Q: The target is an archaeal DUF3782 domain-containing protein.

Target sequence: MQTLSDEERQQRLEERFASLEERQRLEREMVDSRRVLSVIGHRFGVLSEAGFREAMKGVVEEIFGVAEVDRWVYRDEVGVVYGSPAVVEVDVLVKDGENILLEVKSRVCKGDVSILARKGELYEKVTKVKPRLAIIGGFIDRDAYVLAKRVNVEIKPISEDLII

Starting minibinder: SNYSRLMLLLFNFGMIAQMDPEEVEEFVEEAMEIVEEKGEEGAIDELVEMLERISDEYGMDEEERRAHIRALVKELRRLARASQ

In silico complex, binder last:
Amino acid sequence: MQTLSDEERQQRLEERFASLEERQRLEREMVDSRRVLSVIGHRFGVLSEAGFREAMKGVVEEIFGVAEVDRWVYRDEVGVVYGSPAVVEVDVLVKDGENILLEVKSRVCKGDVSILARKGELYEKVTKVKPRLAIIGGFIDRDAYVLAKRVNVEIKPISEDLII
Amino acid sequence: SNYSRLMLLLFNFGMIAQMDPEEVEEFVEEAMEIVEEKGEEGAIDELVEMLERISDEYGMDEEERRAHIRALVKELRRLARASQ
Repeated sequence: MQTLSDEERQQRLEERFASLEERQRLEREMVDSRRVLSVIGHRFGVLSEAGFREAMKGVVEEIFGVAEVDRWVYRDEVGVVYGSPAVVEVDVLVKDGENILLEVKSRVCKGDVSILARKGELYEKVTKVKPRLAIIGGFIDRDAYVLAKRVNVEIKPISEDLII
Repeated sequence: SNYSRLMLLLFNFGMIAQMDPEEVEEFVEEAMEIVEEKGEEGAIDELVEMLERISDEYGMDEEERRAHIRALVKELRRLARASQ
């Protein structure tokens, strides 16, 4: 005869698992709710890069460490970035004396790499600081990956398997 | 969190499949419940079936489907090893 009946052992396991599961579920729901609310908060536009970018916030901190994230906005009168006068925006991570221009995209194409490289040129011209350039991407086109290596843009894929 | 990369893979899948935001939310919640119930390694088969059903429903490109499934399985196995 077992020291505990099978029913008693199962009940103890279920109670312990339920308690751990409930705490884990609450923590996950809190994290998921913030991320889902960010996506929903941008849903007036369809599924968008902005919603994806907001959901990636925690992973940005994981990849680059805790850093101050600022939005850089500049009126590009000469048209360095887009070829004609336009407002240029990019996220800037500031950590340990480095400035990193960051783009976050669900899919990264060759044009995204080219634009970020030109944003880096503008940023350096305006601020006199040479930035690092990085794109965090969910899905990376192969020609974007190849170009990024040539123009010194760091590609940070969610998974290497998403480089096609 | 330890699960941030997994959840981003799932969100990215939903966005590439062109699911609307409510559908992406429901999909990610269901997927994470399966992981919670079965563990990372134990959830692989069911999550792969879920991604395949969504891919068929939304007409996702076959190469994109296979790439995401490979990435998902790899991440689940990485998480399983990290928990040991």

A: All structures and binding outcomes here are computed predictions, not measurements.

Q: What does Ile16Asp do in the binder's first helix?

A: It underperforms the starting design badly in silico. Ile16 rests against the target's Arg107 and Phe139, but the variant cannot be placed reliably, so the contacts leave the cause open.

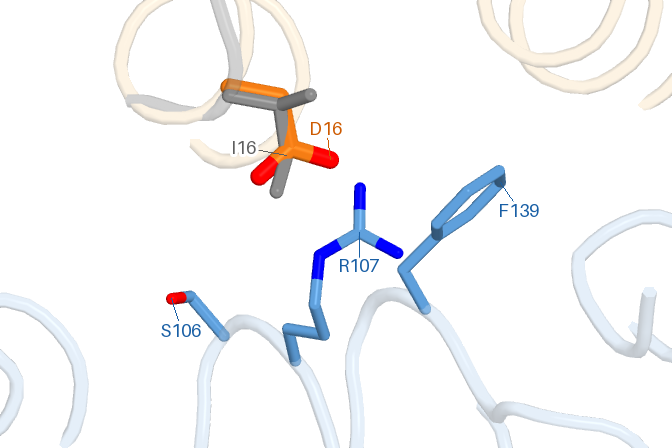
Ile16Asp is overlaid on the earlier pose, with the old side chain gray, the new one orange, and target Ser106, Arg107 and Phe139 blue. These views use one predicted model apiece and draw its polar contacts as dashes; a bond that most other predictions lack is treated as absent in the text.

Q: What about Leu8Phe, with Glu64Tyr and Ala71Leu in helix 4?

A: This trial also underperforms by far, with no dependable pose. Leu8 normally nestles among target Ala55, Met56, Val59 and Ile158, Glu64 pairs with target Arg107, and Ala71 grazes the surface. Crowding or the lost charge could be responsible.

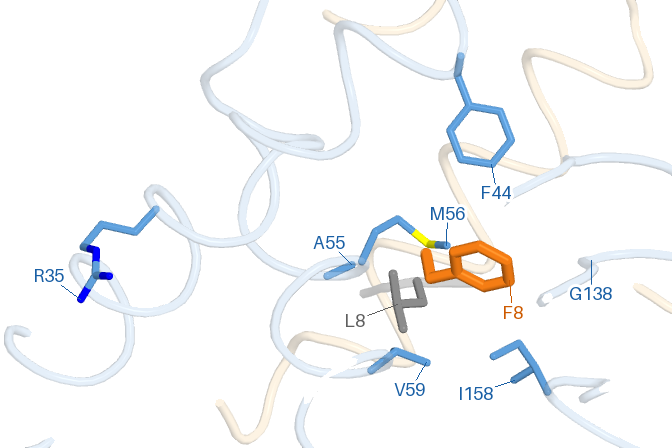
Leu8Phe is shown with target Ala55, Met56, Val59 and Ile158.

Q: How do Met7Lys, Phe11Tyr and Lys74Arg fare?

A: Together they outperform the start and become the incumbent, the design to build on. Where Phe11 makes no lasting contact, Tyr11 lies against target Leu47, Gly51 and Phe52. Lys7 newly brushes target Ala55, and Arg74 preserves the salt bridge to target Asp161. The pose shifts, taking Leu8 off target Ala55 and bringing binder Glu25 near the like-charged target Glu49. Tyrosine's added packing may help, but its share is not isolated.

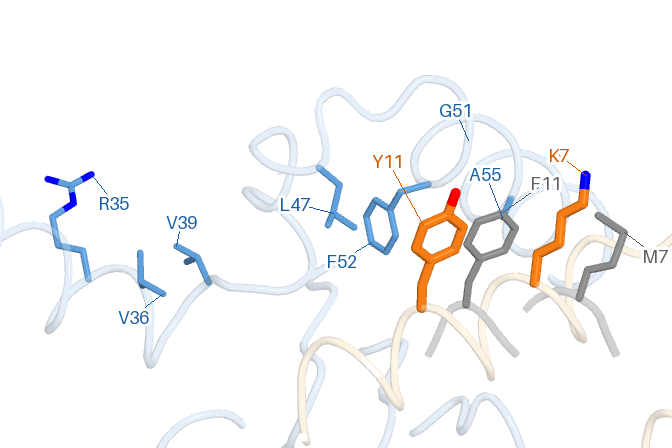
Phe11Tyr and Met7Lys appear with target Leu47, Gly51, Phe52 and Ala55.

Q: And Leu8Phe, Tyr11Leu and Ala71Arg?

A: They underperform the incumbent heavily. No credible complex emerges. The set removes Tyr11's ring and enlarges both Leu8 and Ala71, which now meets target Leu162, so it plausibly spoils the nonpolar fit.

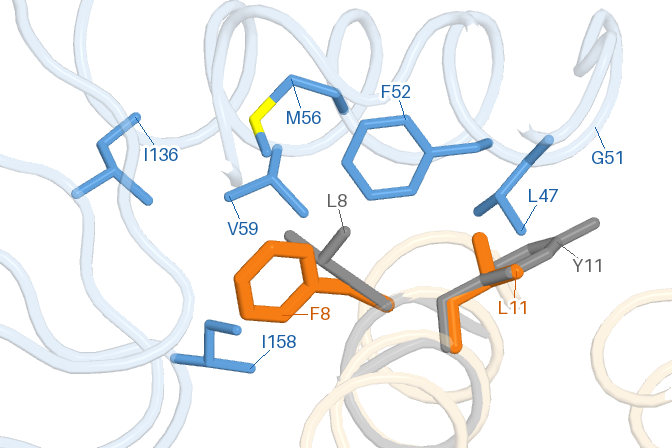
Leu8Phe and Tyr11Leu are overlaid on the earlier pose beside target Phe52, Met56 and Val59.

Q: What comes of Asn12Leu with His68Trp?

A: The pair outperforms by a wide margin in silico and is carried forward. Asn12 touches target Ser106 and Ile158, while Leu12 keeps only Ser106. His68 meets target Phe139 and Leu162, whereas Trp68 meets Gly138 and Leu162. Binder Arg5 and Tyr11 gain packing against target Ile158 and Ala55 respectively, and binder Met15 leaves target Phe44. Both new side chains are more hydrophobic, which may suit this largely nonpolar patch, though neither can take sole credit.

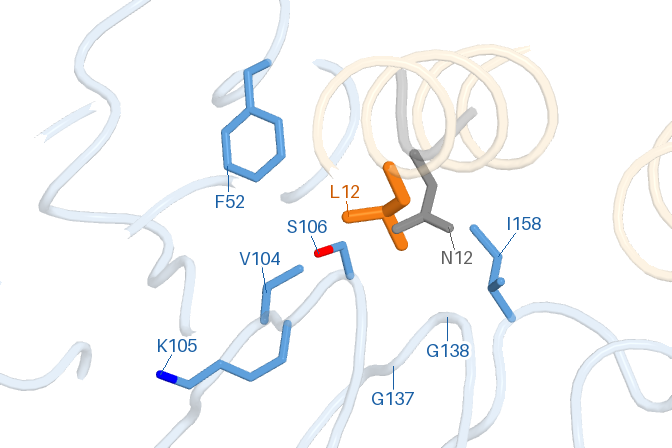
Asn12Leu is shown among target Phe52, Ser106, Gly138 and Ile158.

Q: What does Gln18Phe do in the loop after helix 1?

A: It underperforms. Gln18 has no stable partner, and the phenylalanine only skims target Glu27 as the pose shifts. The ring probably finds little nonpolar surface to cover.

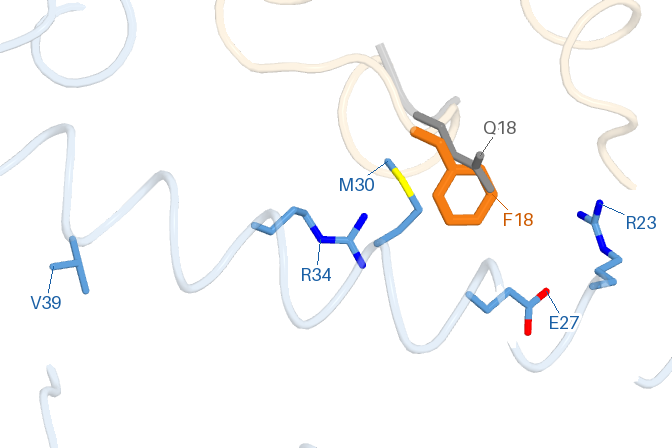
Gln18Phe appears with target Arg23, Glu27 and Met30.

Q: How about Ser4Ile, Gln18Leu and Ala67Lys?

A: That combination underperforms severely, and its placement is uncertain. In the incumbent, Ser4 fits against target Ala55 and Gly58, Gln18 is free, and Ala67 lightly touches target Phe139, Asp161 and Leu162. Bulk at either small residue might obstruct docking.

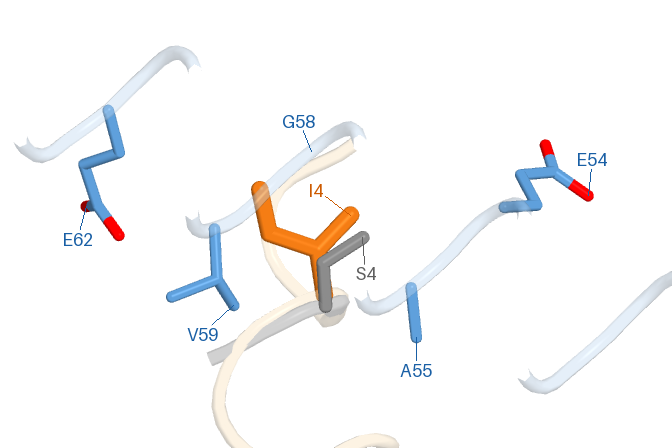
Ser4Ile is shown with target Glu54, Ala55 and Gly58.

Q: What happens with Arg5Asp, Ala67Phe and Arg74Phe?

A: The variant greatly underperforms, again without a trustworthy pose. Arg5 normally forms a salt bridge with target Glu62 and a hydrogen bond to the backbone of target Ile158, while Arg74 pairs with target Glu160 and Asp161. Removing both positive charges likely hurts beside these acids, and a ring at binder position 67 may add crowding.

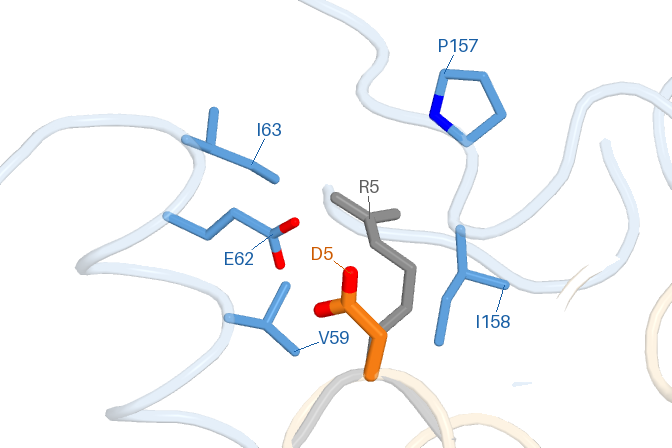
Arg5Asp is overlaid on the earlier pose near target Glu62 and Ile158.

Q: And Glu64Leu, Ala67Asn and Arg74Tyr, all in helix 4?

A: In silico, they underperform by a long way. Leu64 loses glutamate's contacts with target Arg107 and Phe139, although Asn67 settles against that ring. Tyr74 touches target Glu160 and Asp161, but offers a hydrogen bond to Glu160 in place of salt bridges. The pose moves, with Arg5 trading packing on target Ile158 for Val59 and Trp68 leaving target Leu162. The new contacts seem a poor exchange for charge pairing.

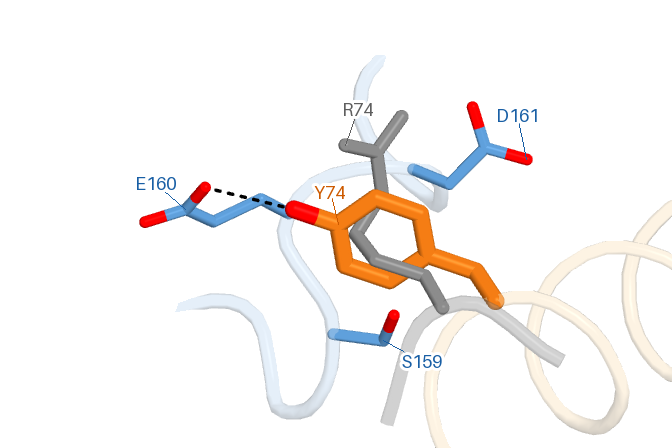
Arg74Tyr appears beside target Ser159, Glu160 and Asp161.

Q: What does Ser4Leu do alone?

A: It underperforms sharply. Leucine keeps serine's contacts with target Ala55 and Gly58 and adds Glu54, yet binder Arg5 stops packing against target Ile158. Alanine and glycine let helices approach closely, so a larger side chain may wedge them apart.

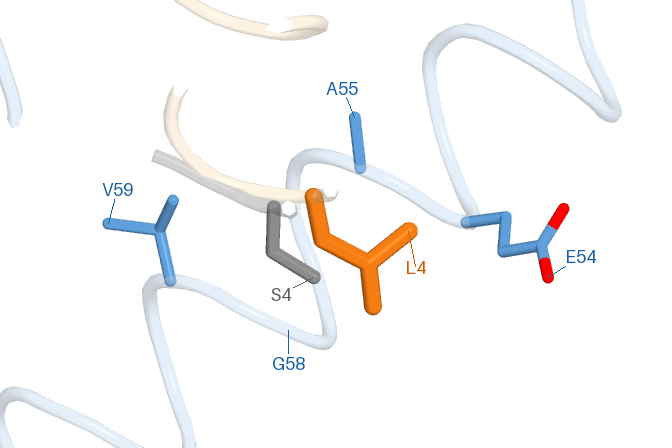
Ser4Leu is shown with target Glu54, Ala55, Gly58 and Val59.

Q: How do Arg5Leu, Tyr11His and Asp20Arg compare?

A: They substantially underperform the incumbent, with no convincing docked arrangement. Leucine cannot reproduce Arg5's polar bonds, and histidine offers less surface than Tyr11 to target Gly51, Phe52 and Ala55. Either loss could matter. The binder's loop residue Asp20 has no regular contact to lose.

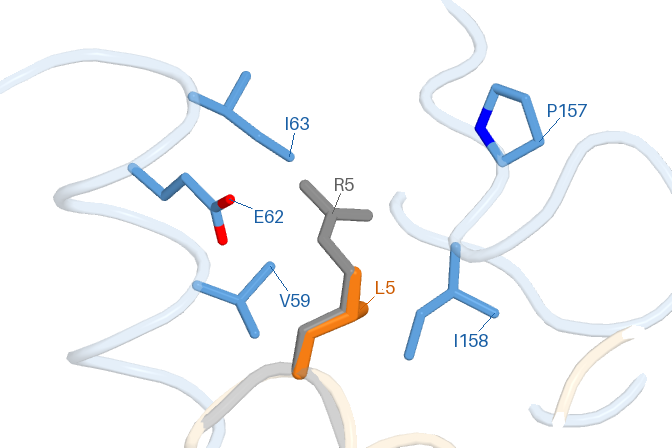
Arg5Leu is overlaid on the earlier pose beside target Val59, Glu62 and Ile158.

Q: What about Arg74Val?

A: This single substitution underperforms by a large margin. Arginine's salt bridges to target Glu160 and Asp161 give way to a faint touch on Asp161, suggesting that this position needs reach and positive charge.

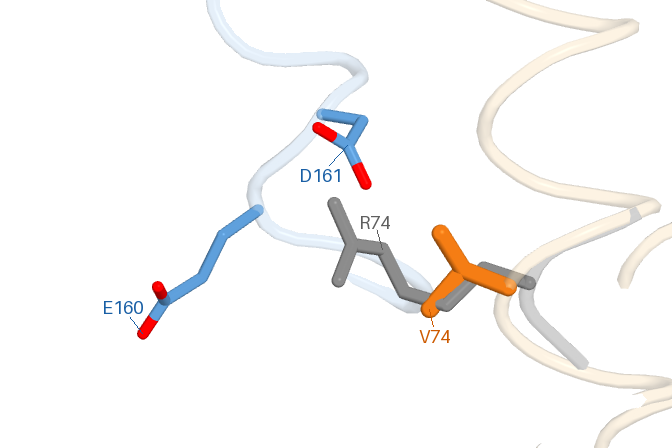
Arg74Val appears with target Glu160 and Asp161.

Q: And Ile16Ala?

A: It roughly matches the incumbent, which stays. Isoleucine lies against target Ser106, Arg107 and Phe139, while alanine just reaches Ser106. Binder Arg5 and Leu8 also lose packing against target Ile158. Isoleucine's bulk appears dispensable in this background.

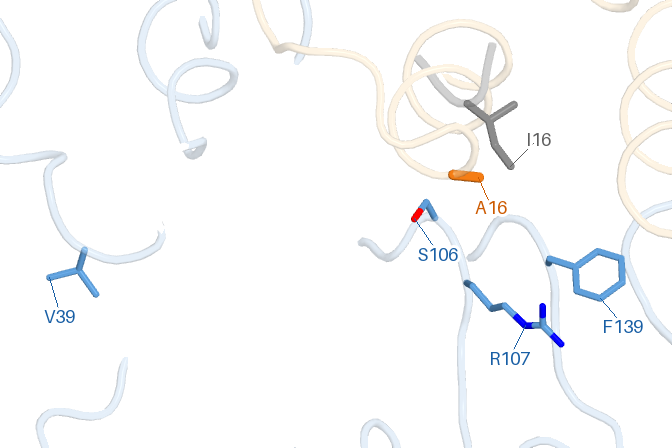
Ile16Ala is shown with target Ser106, Arg107 and Phe139.

Q: What follows from Leu12Thr, Gln18Trp and Glu25Arg?

A: The trio underperforms drastically and yields no reliable pose. Beforehand, Leu12 contacts target Ser106, Gln18 is unengaged, and Glu25 in helix 2 grazes target Gly51. A smaller, more polar residue 12 may loosen the binder's packing, but the effects cannot be separated.

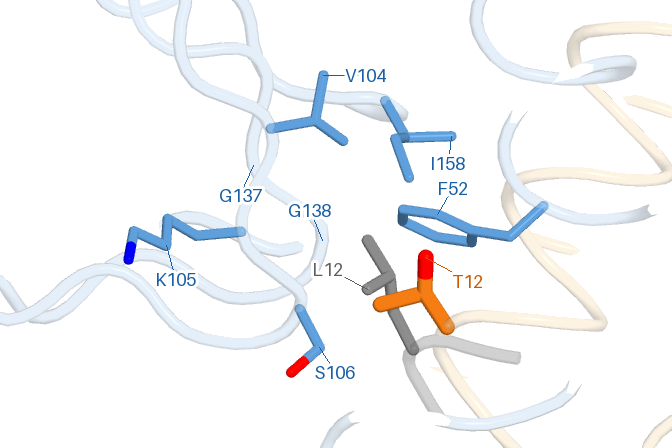
Leu12Thr appears among target Phe52, Ser106 and Gly138.

Q: How does Ile16Asp fare on the incumbent?

A: It outperforms in silico and is kept. Aspartate gives up target Ser106, stays against Phe139, and turns the contact with Arg107 into a salt bridge. The same substitution does far worse in the starting design, so the intervening changes may steady the interface enough for this charge pair to form.

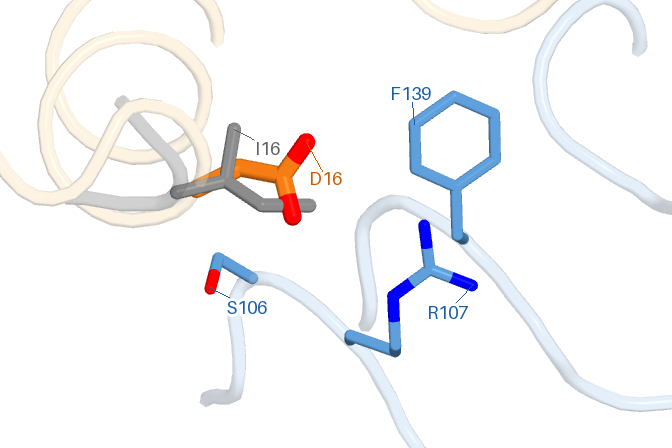
Ile16Asp is shown with target Ser106, Arg107 and Phe139, with the old binder laid onto the new pose.

Q: Which design is best overall?

A: The one carrying Met7Lys, Phe11Tyr, Asn12Leu, Ile16Asp, His68Trp and Lys74Arg. It far outperforms the start in silico, with a confidently predicted interface.

Final sequence: SNYSRLKLLLYLFGMDAQMDPEEVEEFVEEAMEIVEEKGEEGAIDELVEMLERISDEYGMDEEERRAWIRALVRELRRLARASQ

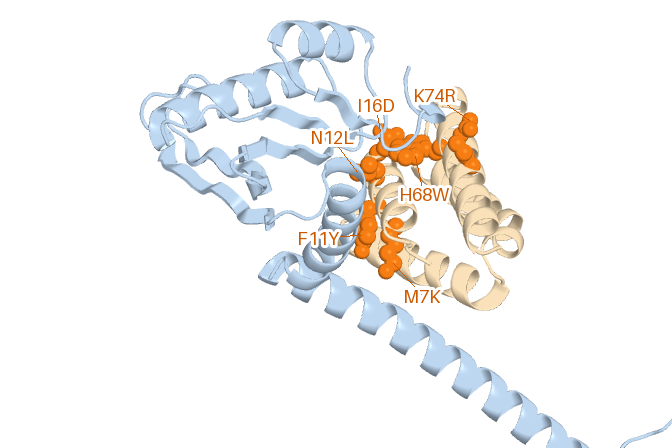
The final complex shows the target in pale blue, the binder in pale orange, and the substituted side chains as orange spheres.

Q: What does this target want from a binder?

A: The predictions favor a nonpolar core supplied by helices 1 and 4. Binder Leu8, Leu9, Tyr11 and Met15 cover the target surface around Phe52, Met56, Val59 and Ile158. Leu12 meets target Ser106, and Trp68 ends up against target Phe139 and Leu162.

Around that core, they favor complementary charges: binder Arg5 for target Glu62, Asp16 and Glu64 for target Arg107, Arg70 for target Asp161, and Arg74 for target Glu160 and Asp161. Asp16 helps only in the improved background.

They also favor keeping binder position 4 small and avoiding an uncharged residue at 74 or phenylalanine at 18. Enlarging positions 8, 67 or 71 looks unfavorable too, though that evidence comes only from combined substitutions.